# Mutational analysis of a nanobody designed against a calcium-binding protein

The target was a calcium-binding protein from Chloroflexota.

Target sequence: MDKERLRDLFEEATVDCYDEDEQFTGIFYALAEGDLNFPLKARALGDLVEVVDLDGKNSSPRRGITALVRKGDQEYPVALADLEFVDPDPASAEWLEVYRYWLSLTW

Starting nanobody, numbered sequentially along the chain: EVQLQASGGGFVQPGGSLRLSCAASGSTFNVKLIGWFRQAPGKEREFVSAISIGSTGNSYYADSVKGRFTISRDNSKNTVYLQMNSLRAEDTATYYCAPARLRFRRVIPEYWGQGTQVTVSS

All structures and binding outcomes described here were computed, not measured in an assay.

## 1. K32Y

K32Y, compared with the starting design, was predicted to reduce affinity greatly. In CDR1, Lys32 had rested against target Glu33 and hydrogen-bonded to the backbone of target Leu36. The variant could not be placed reliably, which left the cause uncertain, and the starting design remained the incumbent.

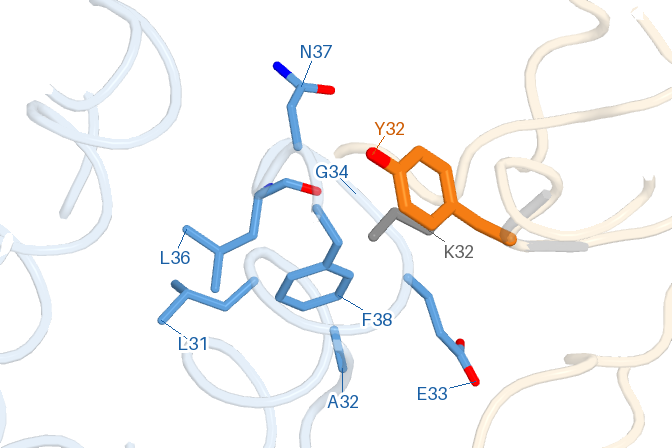
K32Y overlaid on the earlier pose near target Glu33 and Leu36, with the old side chain gray, the new one orange and target residues blue. These views use one predicted model apiece and draw its polar contacts as dashes; the text follows the consensus of the predictions, so the two can differ.

## 2. G54R+L102F

With G54R+L102F, predicted binding went up. In CDR2, Gly54 had only grazed target Asp53, whereas Arg54 formed a salt bridge with it and lay against target Phe38. In CDR3, Phe102 kept leucine's backbone hydrogen bond to target Glu33 but lost contact with target Tyr29. Neither mutation could be credited alone, and both entered the new incumbent.

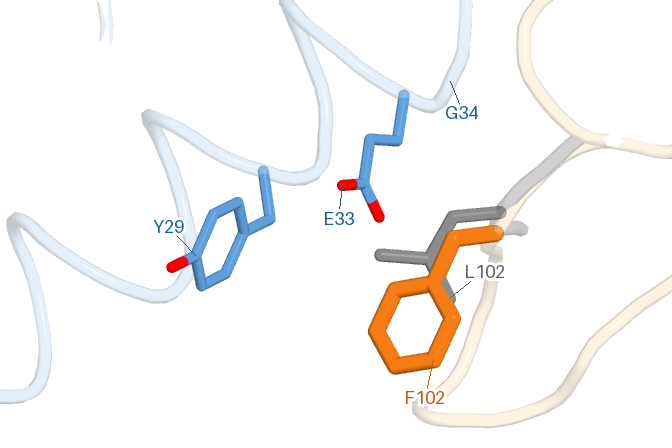
L102F beside target Tyr29, Glu33 and Gly34.

## 3. R54H

The R54H variant performed on par with the incumbent in the predictions. Histidine exchanged arginine's contacts with target Asp53 and Phe38 for hydrogen bonds to target Glu33 and the Ala32 backbone. These may have offset the missing salt bridge and some lost CDR1 contacts. Arg54 was retained.

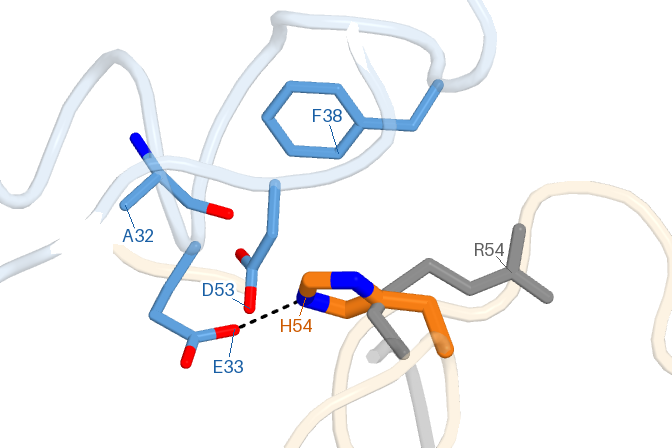
R54H near target Ala32, Glu33, Phe38 and Asp53, with the old binder overlaid on the new pose.

## 4. K32Y

K32Y, now compared with the G54R+L102F incumbent, was predicted to reduce affinity. Tyrosine preserved the contacts with target Glu33, Phe38 and Leu36, but not the hydrogen bond to the target Gly34 backbone. Lysine's flexible, positively charged side chain probably suited this cluster of backbone carbonyls better.

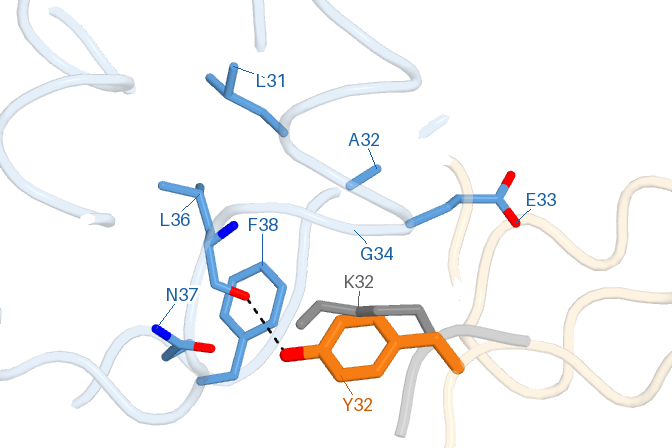
K32Y among target Glu33, Gly34, Leu36 and Phe38.

## 5. N58Y

With N58Y, computed binding went down. Asn58 in CDR2 had hydrogen-bonded to target Tyr29 and Glu33. Tyrosine still leaned on Tyr29 but made neither bond, suggesting that the short amide placed its polar atoms where a long ring could not.

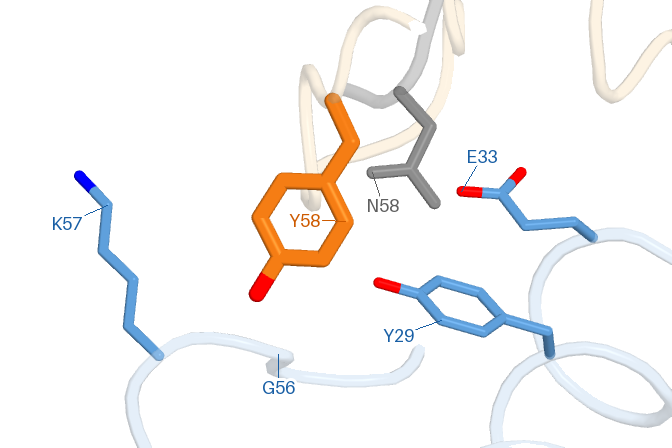
N58Y near target Tyr29, Glu33, Gly56 and Lys57.

## 6. N58F

The N58F variant was predicted to perform far worse than the incumbent. Phenylalanine likewise touched target Tyr29 without replacing asparagine's hydrogen bonds, which again pointed to a need for a compact polar group. The contacts did not clearly explain why it fared worse than tyrosine.

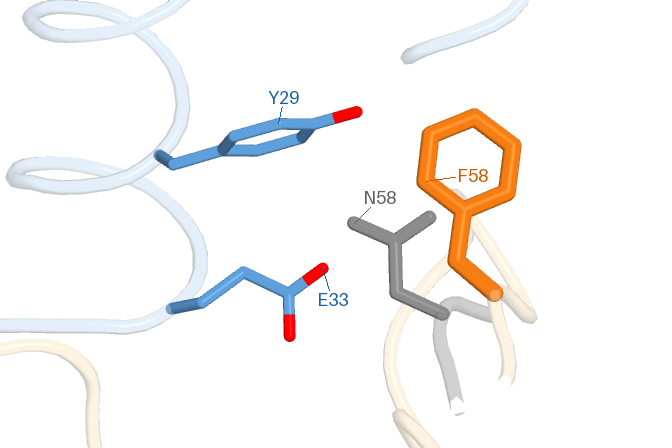
N58F beside target Tyr29 and Glu33.

## 7. N30Y

N30Y was predicted to lower affinity sharply relative to the incumbent. Asn30 in CDR1 had hydrogen-bonded to Asn37 and the Phe38 backbone in a target loop. A bulky ring may not have fitted there, although no dependable model of the complex emerged to show this.

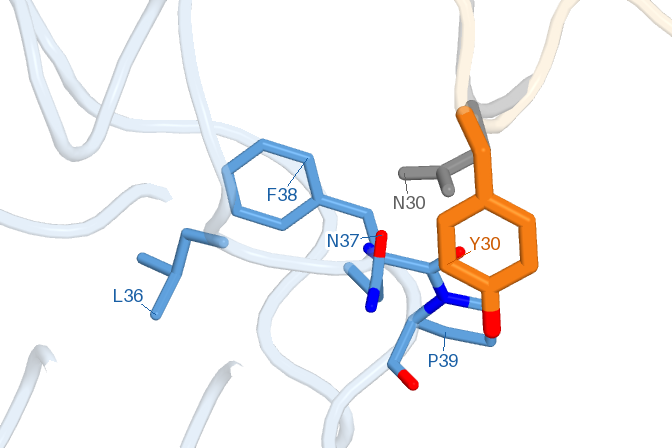
N30Y overlaid on the earlier pose beside target Leu36, Asn37, Phe38 and Pro39.

## 8. F29S

With F29S, modelled binding rose, and this design became the incumbent. Phe29 in CDR1 had nestled against target Phe38, Pro39 and Val52, while serine merely brushed the first two. Elsewhere, binder Arg101 regained a hydrogen bond to target Asn37, and binder Lys32 lost its bond to target Gly34. The ring's hydrophobic contacts appeared dispensable, but the gain had no obvious explanation.

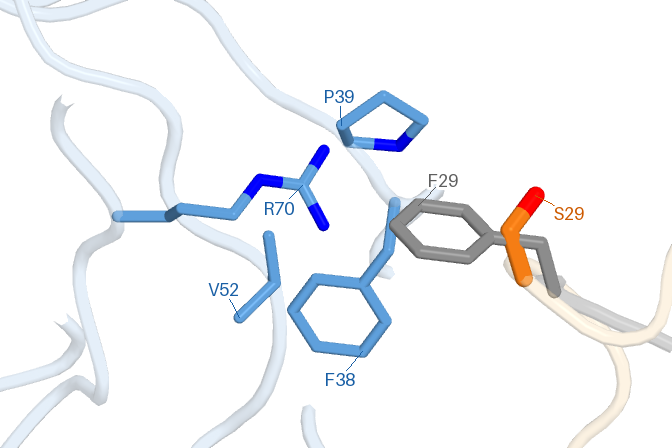
F29S near target Phe38, Pro39, Val52 and Arg70.

## 9. S29I+R54N

The S29I+R54N variant fared far worse than the incumbent in the predictions. Ile29 found no lasting contact, and Asn54 gave up arginine's salt bridge to target Asp53 and its packing against target Phe38. Those losses were a plausible cause, but this design did not separate the mutations.

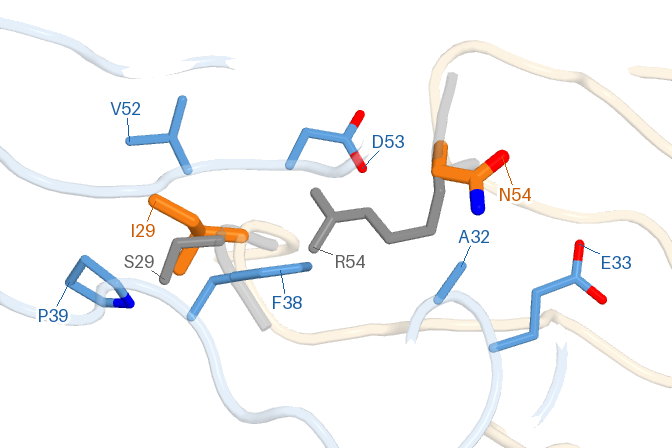
S29I+R54N near target Glu33, Phe38, Pro39 and Asp53.

## 10. R101N

R101N, compared with the incumbent, was predicted to weaken binding greatly. Arg101 in CDR3 had hydrogen-bonded to the target's Gly34 backbone and Asn37 and formed a salt bridge with its Asp35. Asparagine scarcely reached target Glu33 and Gly34, presumably lacking the length and charge for this acidic helix end.

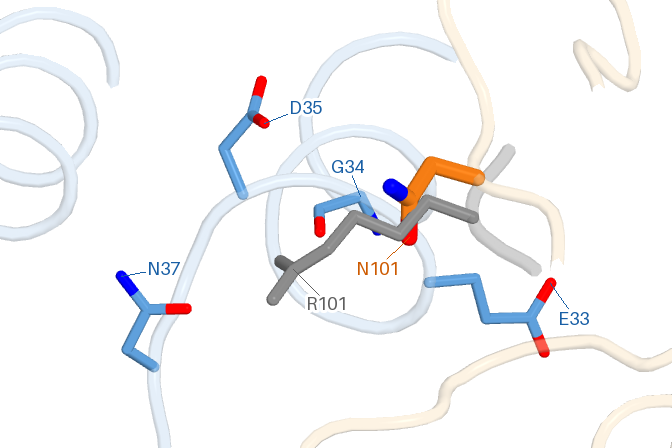
R101N beside target Glu33, Gly34, Asp35 and Asn37.

## 11. R101E+F102Y

With R101E+F102Y, predicted binding fell steeply. Glu101 held none of arginine's contacts, perhaps because target Asp35 repelled it. Tyr102 hydrogen-bonded to the target Gly26 backbone and met target Tyr29, Ala30 and Glu33, but the nanobody shifted and its Asn30 lost its bonds to the target loop. The share due to each mutation was unresolved.

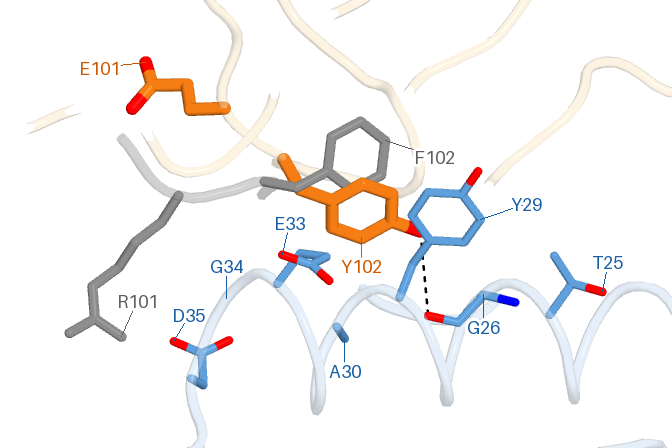
R101E+F102Y near target Gly26, Tyr29, Glu33 and Asp35.

## 12. T56S+R101H

The T56S+R101H variant was computed to perform far worse than the incumbent. Thr56 in CDR2 had sat against target Phe28 and Tyr29 and hydrogen-bonded to target Glu33. The mutations removed its methyl group and the long cationic side chain of binder Arg101. Without a trustworthy binding geometry, neither could be singled out.

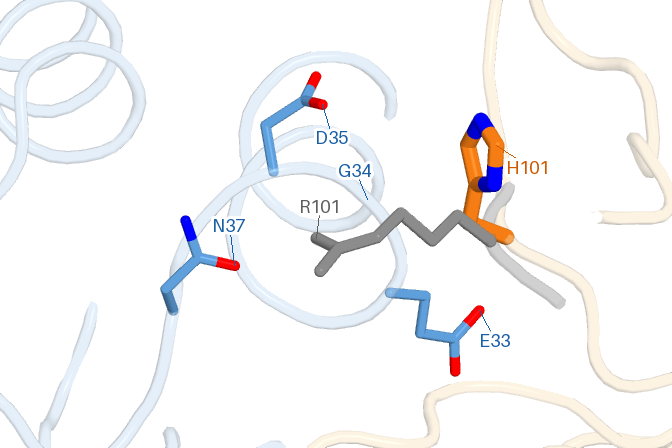
R101H with target Glu33, Gly34, Asp35 and Asn37.

## 13. F102L

F102L, a return to the starting residue, was predicted to enhance affinity and was carried forward. Leucine kept the same backbone hydrogen bond and packing with target Glu33, while binder Thr56 regained its own packing against that glutamate. The smaller side chain may have allowed a closer fit. The result also suggested that G54R had driven the gain in design 2.

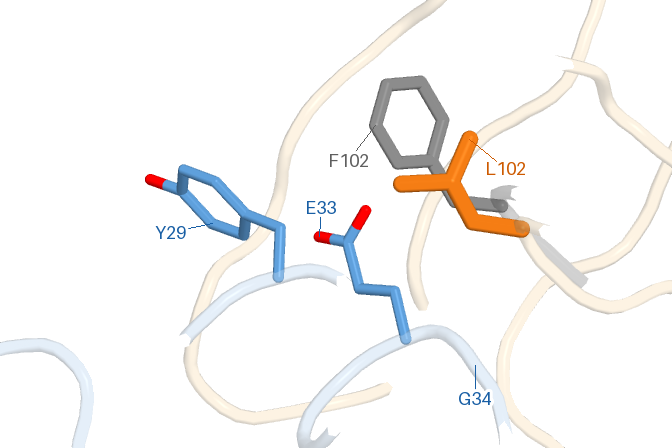
F102L beside target Tyr29, Glu33 and Gly34.

## 14. T56F+N58D

With T56F+N58D, modelled binding declined. Phe56 covered more target surface, including Ala32 and Gly56, but lacked threonine's hydrogen bond to target Glu33. Asp58 bonded to target Tyr29 instead of Glu33 and brought a negative charge close to that glutamate. Either change could have outweighed the added packing.

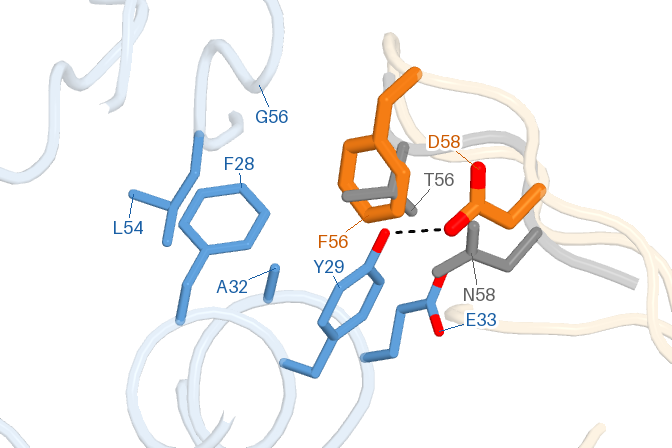
T56F+N58D among target Phe28, Tyr29, Ala32 and Glu33.

## 15. R101N+R105F

The R101N+R105F variant fell far below the incumbent in predicted binding. Asn101 kept the bond to target Gly34 this time, but not that to target Asn37. Further along CDR3, Phe105 lost arginine's hydrogen bond to the target Val15 backbone and found no stable partner. Since R101N alone had been very costly, the effect of R105F remained unknown.

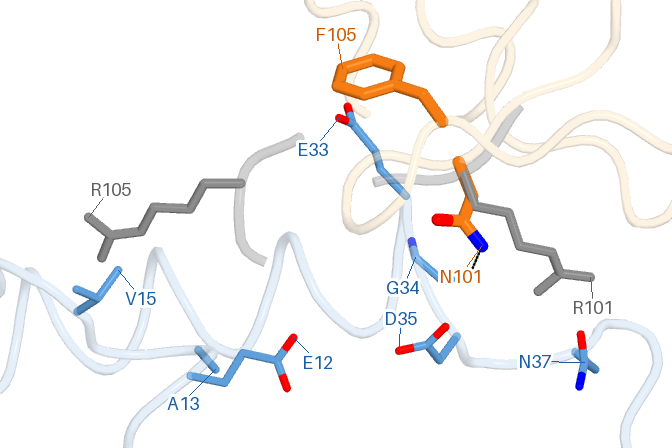
R101N+R105F near target Glu12, Val15, Gly34 and Asn37.

## 16. R54E+F104Y

R54E+F104Y was predicted to reduce affinity severely against the incumbent. Glu54 lost arginine's contacts with target Phe38, Val52 and Asp53, possibly through repulsion by the aspartate. The nanobody bound in a different pose, with Tyr104 against target Cys17, Thr25, Gly26 and Tyr29, whereas Phe104 had met target Glu12. Either mutation might have caused the rearrangement.

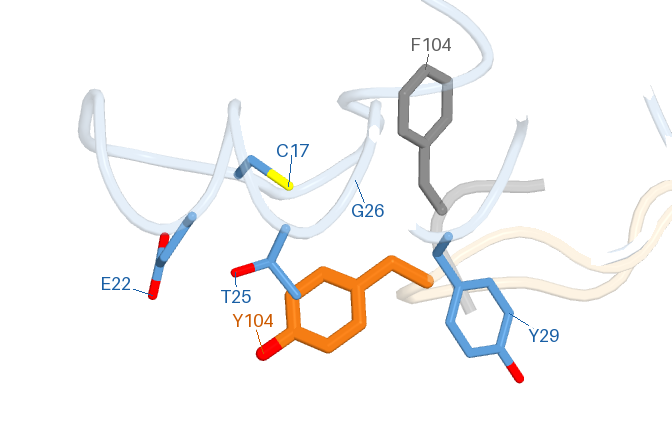
F104Y near target Cys17, Thr25, Gly26 and Tyr29, with the old binder overlaid on the new pose.

## 17. G57P

With G57P, computed binding went down. Neither glycine nor proline made much contact from this CDR2 position, but neighboring bonds rearranged, and binder Ser52 lost its hold on target Glu33. Proline's restricted backbone may have distorted the loop.

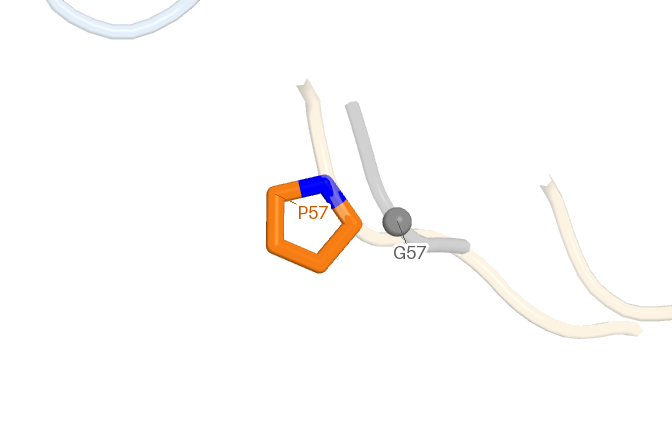
G57P, with no target residue near enough to be drawn.

## 18. R54N

The R54N variant performed far worse than the incumbent in the predictions. Asparagine only skimmed target Asp53, forfeiting the salt bridge, the bond to the target Val52 backbone and the contact with target Phe38. Unlike histidine in design 3, it formed no substitute bonds, which probably explained the difference between them.

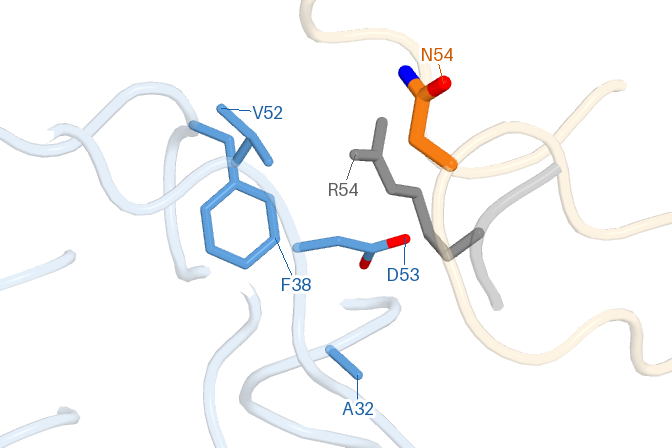
R54N near target Ala32, Phe38, Val52 and Asp53.

## What the predictions favored

The best was design 13, which differed from the start by F29S+G54R. It was predicted to bind far better than the starting nanobody, with a confidently modelled interface.

Final sequence: EVQLQASGGGFVQPGGSLRLSCAASGSTSNVKLIGWFRQAPGKEREFVSAISIRSTGNSYYADSVKGRFTISRDNSKNTVYLQMNSLRAEDTATYYCAPARLRFRRVIPEYWGQGTQVTVSS

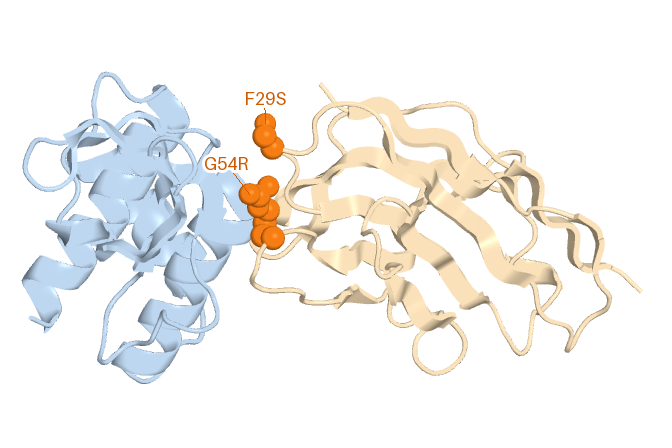
The final complex, with the target pale blue, the binder pale orange and the side chains of binder Ser29 and Arg54 as orange spheres.

The predictions favored a binder that surrounded target Glu33 with neutral hydrogen-bond donors, supplied by Ser52, Thr56, Asn58, framework Tyr60 and the Leu102 backbone. The adjoining target stretch from Gly34 to Phe38 was best served by long, basic Lys32 and Arg101 and compact, polar Asn30, while binder Arg103 paired with target Asp35. At the target strand around Asp53, binder Ser55 bonded to backbone atoms, and position 54 seemed to need a side chain able to hold polar contacts: arginine, or histidine through other partners. Serine was preferred to phenylalanine at binder position 29, and leucine to phenylalanine at 102. Binder Phe104 and Arg105 reached target Glu12 and Val15, but were never varied alone.

The predictions disfavored the aromatic replacements tried at binder positions 30, 32 and 58, asparagine at 54 or 101, and proline at 57. Acidic residues at 54, 58 and 101 also appeared unsuited to this acidic surface, although each was tried only alongside another mutation.